Engineer: This site on the TipAS antibiotic-recognition domain protein from Terricaulis silvestris mixes greasy methionines and leucines with arginines, glutamates and glutamines. How does a minibinder cover the former without stranding the latter away from water?

The target sequence is: MSGGQARLMALVEKNYTAEQRQKMQQLPRQEELRINAGWDSLFEDIAKLGPDPDTRSAKAQELGKRAHALLKDFSQGDAGIFTSAVAMNRDIARDPDLARLRGQEYWPFIDKVLTDLKLIDRA

The starting binder is: MKMTYEEAKEFAEENFEEAKEFVEDLFRKNGLEPKSDEQILRVARLFFYLIENGLLGKLAAAYESLKNLEAIEEALDKFEEEQ

The two are predicted to dock like this:
């Protein structure tokens, strides 16, 4: 775990305000575990699309809407935390030392799908 | 890689030099000093567990508890009661 842990903590500090981090305490641990299991299942389904999946297919849109719901659940409906979570995932996806944590290879696909659906802002 | 809370304890113990460096740096950035090797191990265990399981919400909450040593101890006690 050489430098990746410190880098992740720096991203947490960068992407979430202190007030947001305090509100994130309210998310029950079991709910976050359920959300993470949802991400794992989603990543498995994206992997089944093979290399270079079509981001505009009906299946891609279904997968993107699942990602959107997971982000909404994580944010507990707080638009600021939702936006911060998107930024956090973008930062994780571009950091080679953090890729192993959350399916970094799939975030560009998810990002493109959600952006095309206008569910998140363009990077 | 998924890690159980017991595996996180073993990992922190087996890699104590890395755990100590991580915790001391984390505390220093927040104006704190670890009070003991035991506290270092407890904090490292928690953070390594949260990081390795991708519990970013809980990680952010744990980071916020670094405002003082009492808050850290309460967060550790509460998290461990939930195990």
């Amino acid at each position: 775990m050489s430098g990746g842990q410190a880098r992740l903590m720096a991203l947490v500090e960068k992407n979430y305000t202190a007030e947001q981090r305090q509100k994130m305490q309210q998310l029950p641990r079991q709910e976050e575990l359920r959300i993470n299991a949802g991400w794992d299942s989603l990543f498995e389904d994206i992997a089944k699309l093979g290399p270079d999946p079509d981001t505009r297919s009906a299946k891609a849109q279904e997968l993107g809407k699942r990602a959107h719901a997971l982000l909404k659940d994580f944010s507990q409906g707080d638009a600021g935390i939702f936006t911060s979570a998107v930024a956090m995932n973008r930062d994780i996806a571009r950091d080679p030392d953090l890729a192993r944590l959350r399916g970094q290879e799939y975030w560009p696909f998810i990002d493109k799908v959600l952006t095309d659906l206008k569910l998140i802002d363009r990077a | 890689m998924k890690m159980t809370y017991e595996e996180a304890k073993e990992f922190a113990e087996e890699n104590f030099e890395e755990a100590k460096e991580f915790v001391e740096d984390l505390f220093r950035k927040n104006g704190l000093e670890p009070k003991s090797d035991e506290q270092i191990l407890r904090v490292a265990r928690l953070f390594f567990y949260l990081i390795e399981n991708g519990l970013l919400g809980k990680l952010a909450a744990a980071y916020e508890s670094l405002k003082n040593l009492e808050a850290i101890e309460e967060a550790l006690d509460k998290f461990e009661e939930e195990q």

Analyst: That depends on the shape and chemistry at each position. The structures here are models, and every effect on binding is a computed estimate, untested by experiment. Each variant is compared with the baseline, the best design so far.

Engineer: In the binder's fourth helix, Ala60 touches target Arg21 and Met24, while Glu64 forms a salt bridge with Arg21 and a hydrogen bond with Gln22. Does mutating alanine 60 to threonine and glutamate 64 to aspartate do anything to binding?

Analyst: Yes, it is predicted to weaken it. Thr60 hydrogen-bonds to the target's Arg21 backbone but loses Met24, and Asp64 trades its partners for Gln25. The shorter acid may not reach Arg21, though either mutation could be responsible.

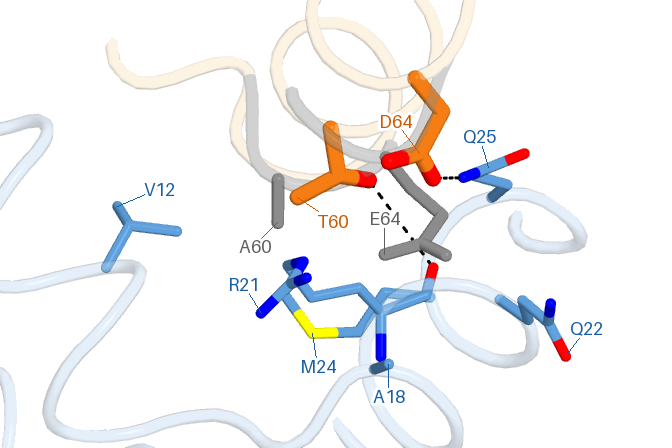
Alanine 60 to threonine and glutamate 64 to aspartate near target Arg21, Gln22, Met24 and Gln25, with old side chains gray, new ones orange and target residues blue. The close-ups each come from a single predicted structure, whose polar contacts are dashed; the description keeps to bonds found in a majority of the models.

Engineer: The binder's Ile51, in helix three, rests on target Gln5 and Leu8, and its loop residue Leu55 on Glu32 and Leu33. With isoleucine 51 to valine and leucine 55 to glycine, does it become less sticky?

Analyst: Yes, far less sticky by prediction, with no reliable bound arrangement. Both mutations remove nonpolar surface, and glycine may loosen the loop, but their effects can't be separated.

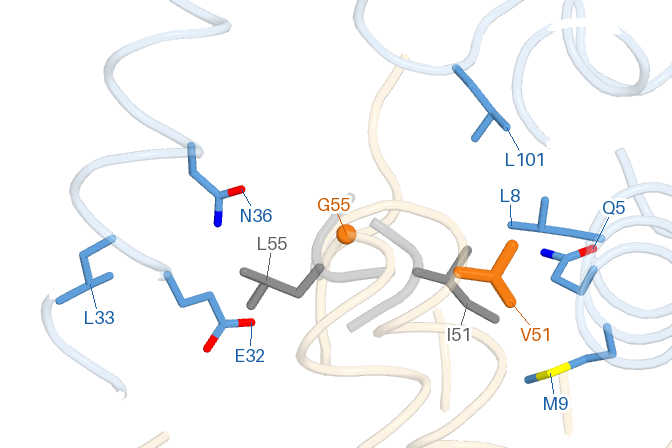
Isoleucine 51 to valine and leucine 55 to glycine, with target Gln5, Leu8, Glu32 and Leu33.

Engineer: Beside binder Ala60, which meets target Arg21 and Met24, Ala61 touches Gln25. Are alanine 60 to tryptophan and alanine 61 to leucine likely to hurt the interaction?

Analyst: Yes, they are expected to hurt it badly, and no convincing complex emerges. This helix face probably lies too close to the target for one or both larger side chains.

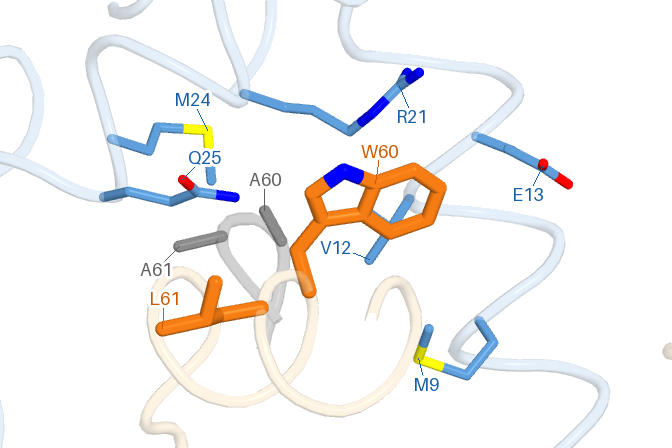
Alanine 60 to tryptophan and alanine 61 to leucine, with target Arg21, Met24 and Gln25.

Engineer: Phe48, in the binder's third helix, lies against target Met1 and Gln5. Will phenylalanine 48 to tyrosine let the binder engage more strongly?

Analyst: Yes, more strongly in the prediction, and this becomes the baseline. Tyr48 keeps Gln5 but leaves Met1. A hydroxyl may suit this partly polar spot, although no new hydrogen bond to the target explains the gain.

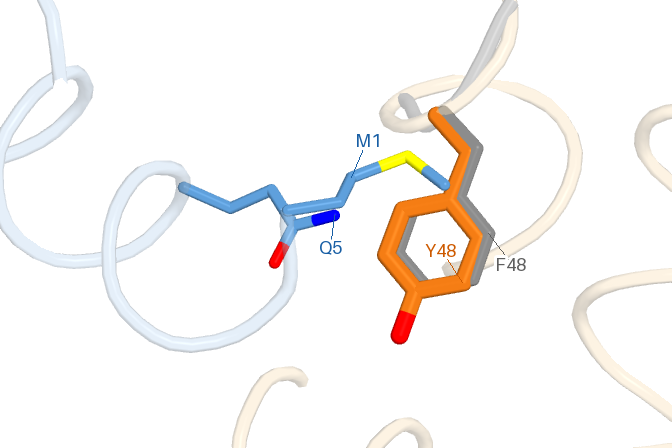
Phenylalanine 48 to tyrosine, with target Met1 and Gln5.

Engineer: Its neighbor, binder Phe47, presses on target Met9. Does phenylalanine 47 to tryptophan affect binding at all?

Analyst: Yes, predicted binding is much weaker. Trp47 still touches Met9, but binder Glu64 loses its hydrogen bond to target Gln22. The larger ring may shift how the helices sit.

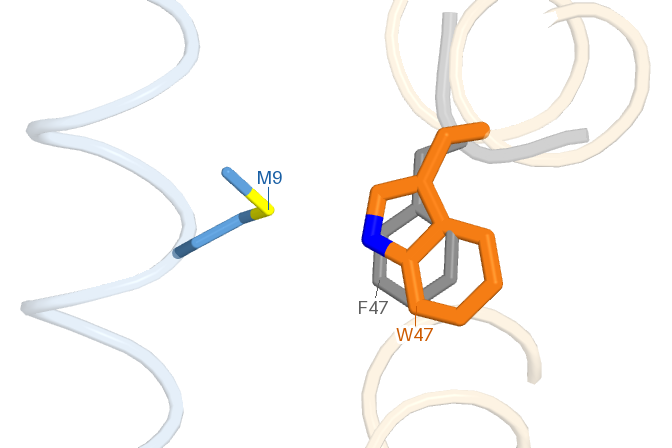
Phenylalanine 47 to tryptophan, with target Met9.

Engineer: Binder Glu64 lies along target Ala18, pairs with Arg21 and hydrogen-bonds to Gln22. Does glutamate 64 to phenylalanine make the binder less sticky?

Analyst: Yes, the modeled stickiness drops sharply, and the binder has no dependable placement. A phenyl ring can replace neither the charge pairing nor the hydrogen bond, which probably explains it.

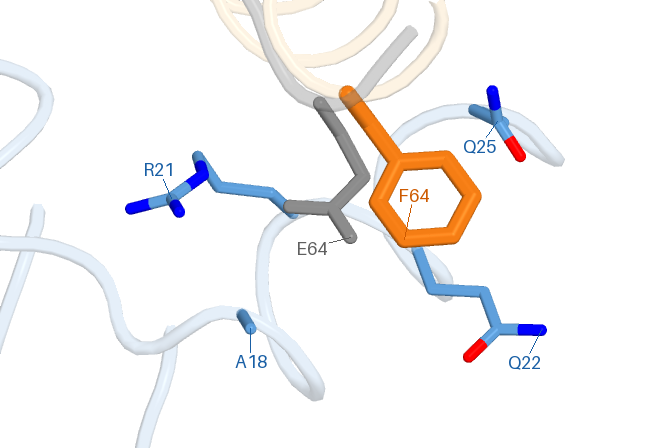
Glutamate 64 to phenylalanine, with target Ala18, Arg21 and Gln22.

Engineer: Is alanine 61 to aspartate, where the binder's methyl group meets target Gln25, likely to hurt?

Analyst: Yes, the predicted harm is severe, with no trustworthy docking. A carboxylate here may be both crowded and cut off from water. That would fit the earlier variant containing Leu61, if space is tight.

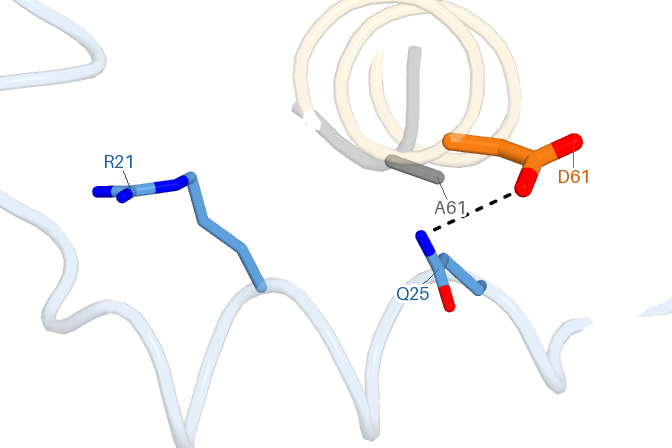
Alanine 61 to aspartate, with target Arg21 and Gln25.

Engineer: Phe22, in the binder's second helix, covers target Gln5 and Met9. Will phenylalanine 22 to leucine give stronger engagement?

Analyst: No, it is computed to be far weaker. Leu22 only grazes those residues. Hydrogen bonds appear from binder Ala61's backbone to target Gln25 and from binder Gln83 to target Arg29, but they apparently can't replace the ring's reach and broad face.

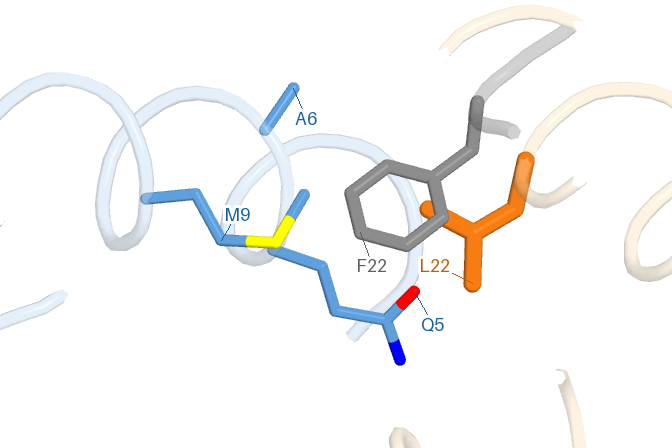
Phenylalanine 22 to leucine, with target Gln5, Ala6 and Met9.

Engineer: In this baseline, binder Glu52 has no lasting target contact, and Glu82 forms a salt bridge with target Arg29. Do glutamate 52 to proline and glutamate 82 to tyrosine change binding?

Analyst: Yes, they greatly weaken predicted binding. Pro52 also lacks a steady partner, and Tyr82 holds Arg29 only through a backbone hydrogen bond. Binder Phe79 loses Arg29, while binder Leu56 picks up target Phe74. Proline may distort helix three, or the lost charge may matter; the pair leaves that open.

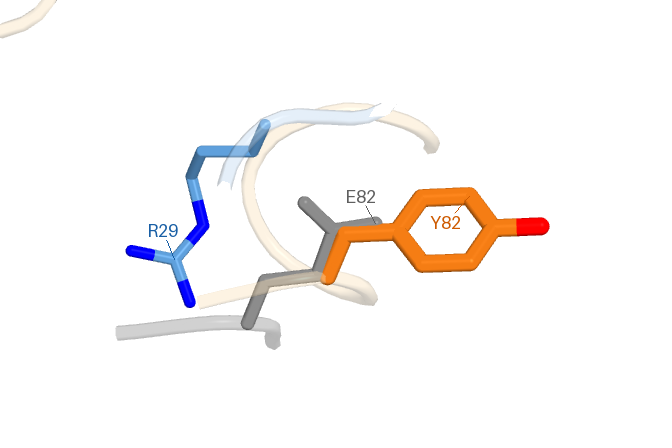
Glutamate 82 to tyrosine, with target Arg29.

Engineer: Binder Glu18, in helix two, has no consistent target partner in the baseline, and Leu55 sits on target Glu32 and Leu33. Is a variant with glutamate 18 to leucine and leucine 55 to methionine less sticky?

Analyst: No, it is predicted to be stickier, and both mutations enter the baseline. Leu18 just brushes target Ser2, and Met55 keeps the same partners. Binder Tyr49 and Gln83 gain hydrogen bonds to target Arg29, and binder Leu56 reaches target Arg102, while binder Glu82 loses its salt bridge. Flexible methionine may fit the loop better, but neither mutation can be credited alone.

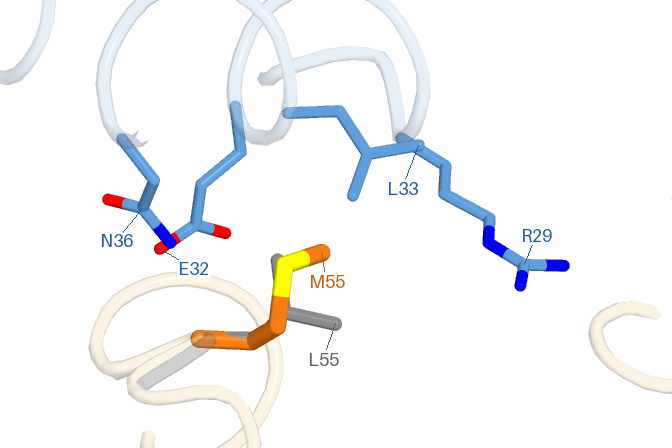
Leucine 55 to methionine, with target Arg29, Glu32, Leu33 and Asn36.

Engineer: Leu46, in the binder's third helix, makes no regular contact with the target. Is leucine 46 to phenylalanine likely to hurt the interaction?

Analyst: No, it is expected to help, and it is carried forward. Phe46 has no steady target contact either. Binder Ser65 and the Ala61 backbone gain hydrogen bonds to target Gln25, while the backbones of binder Asn53 and Gly54 lose theirs to target Asn36 and Arg102, respectively. The effect is presumably indirect, perhaps through packing within the binder.

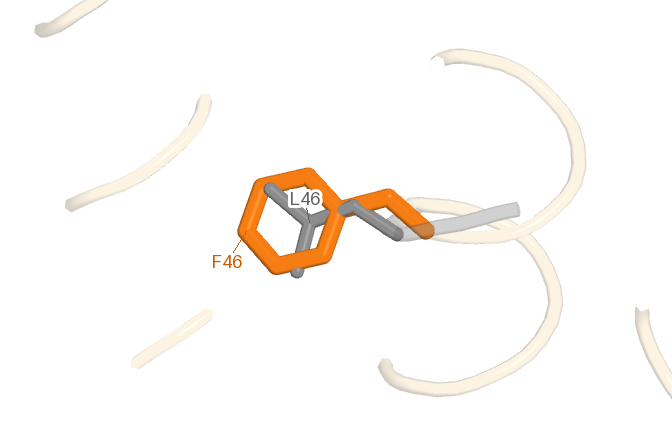
Leucine 46 to phenylalanine, with no target residue near enough to draw.

Engineer: Phe11, in the binder's first helix, contacts target Met1. Will phenylalanine 11 to leucine tighten the binder's hold?

Analyst: No, the modeled hold is much looser. Leu11 loses Met1, binder Phe22 and Leu26 lose target Met9, and binder Tyr63 loses target Val12, despite new backbone hydrogen bonds to target Asn36 and Arg29. The ring may brace the whole nonpolar patch.

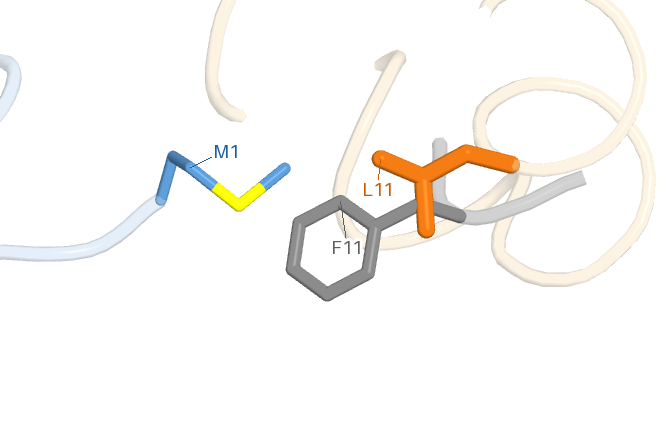
Phenylalanine 11 to leucine, with target Met1.

Engineer: Binder Phe22 covers target Gln5 and Met9, and Ala61 now both touches Gln25 and bonds to it through the backbone. Do phenylalanine 22 to alanine and alanine 61 to proline do anything to binding?

Analyst: Yes, they are predicted to weaken it drastically, leaving no credible bound position. Alanine removes even more surface than leucine did, and proline lacks a backbone NH and can strain a helix. Either could suffice.

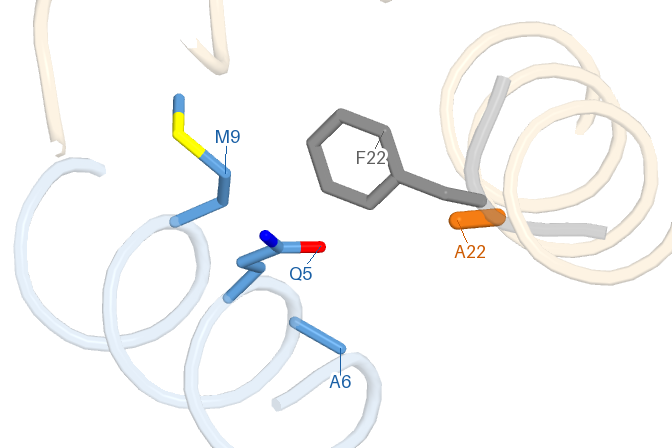
Phenylalanine 22 to alanine, laid onto the earlier design's pose, with target Gln5, Ala6 and Met9.

Engineer: Binder Glu64 still meets target Ala18, Arg21 and Gln22. With glutamate 64 to lysine, does the binder become less sticky?

Analyst: Yes, much less, according to the prediction, and its placement becomes uncertain. Lysine would face Arg21 with a like charge. Together with the aspartate and phenylalanine variants, this suggests a need for negative charge at glutamate's length.

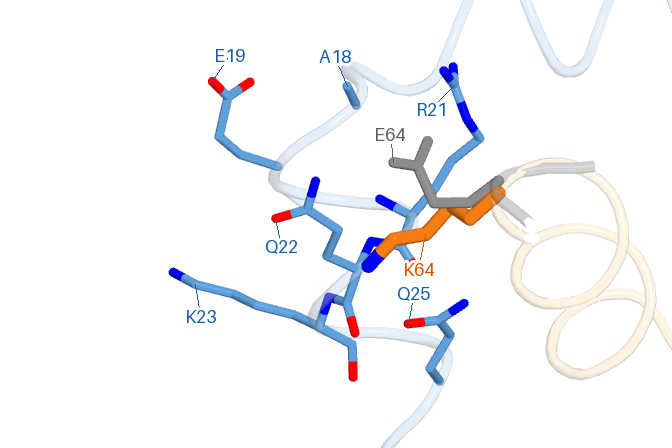
Glutamate 64 to lysine, laid onto the earlier design's pose, with target Ala18, Arg21 and Gln22.

Engineer: Gly54, in the binder's loop, makes a backbone hydrogen bond to target Asn36. Is glycine 54 to glutamate likely to hurt?

Analyst: Yes, a large loss is predicted. That bond survives, but binder Leu59 loses target Leu8 and Met9, and binder Phe22 loses target Gln5. New contacts, including binder Ile51 and Tyr63 with target Met9, don't compensate. The turn may need a backbone shape that glycine adopts most easily.

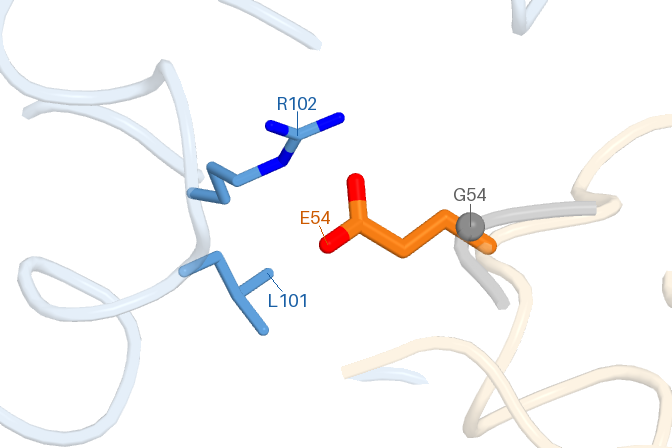
Glycine 54 to glutamate, with target Leu101 and Arg102.

Engineer: Leu26, in the binder's second helix, nestles against target Met9. Will leucine 26 to tryptophan let the binder engage more strongly?

Analyst: No, far less strongly in the model. Trp26 hardly reaches Met9, and binder Glu64 loses target Ala18 and its hydrogen bond to Gln22, although gains include a salt bridge from binder Lys29 to target Glu13. As at position 47, extra bulk seems to displace the binder.

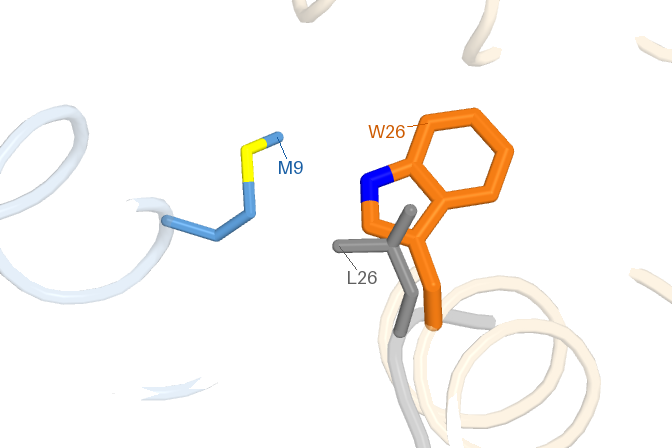
Leucine 26 to tryptophan, with target Met9.

Engineer: Which design comes out best overall?

Analyst: The one combining glutamate 18 to leucine, leucine 46 to phenylalanine, phenylalanine 48 to tyrosine and leucine 55 to methionine. It is predicted to bind far better than the start, with a confidently modeled interface.

Its sequence is: MKMTYEEAKEFAEENFELAKEFVEDLFRKNGLEPKSDEQILRVARFFYYLIENGMLGKLAAAYESLKNLEAIEEALDKFEEEQ

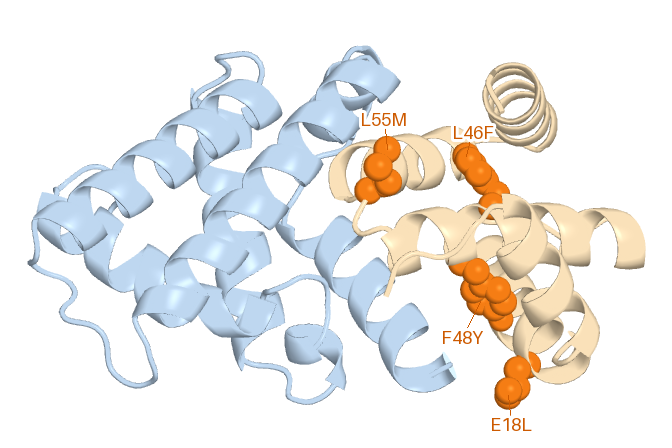
The whole final complex, with the target pale blue, the binder pale orange and side chains that differ from the start as orange spheres.

Engineer: So what does this target want from a binder?

Analyst: The predictions favor a closely fitted nonpolar patch over target Met1, Gln5, Leu8 and Met9. On the binder, that means phenylalanine at 11, 22 and 47, leucine at 26 and tyrosine at 48, alongside Ile51 and Leu59, with Phe46 apparently helping indirectly.

They favor glycine at binder position 54 and a long nonpolar side chain at 55, though methionine's benefit is inseparable from Leu18's. The backbone from 56 to 58 bonds to target Glu32. Helix four seems to need small residues at 60 and 61 and glutamate at 64 facing target Arg21, while binder Tyr63 bonds to target Glu13 and the binder's tail meets Arg29.

They disfavor shrinking the rings at binder positions 11 and 22, tryptophan at 26 or 47, glutamate at 54, bulk or charge at 61, and losing the acid at 64. Extra hydrogen bonds elsewhere don't appear to make up for disturbed packing around target Met9.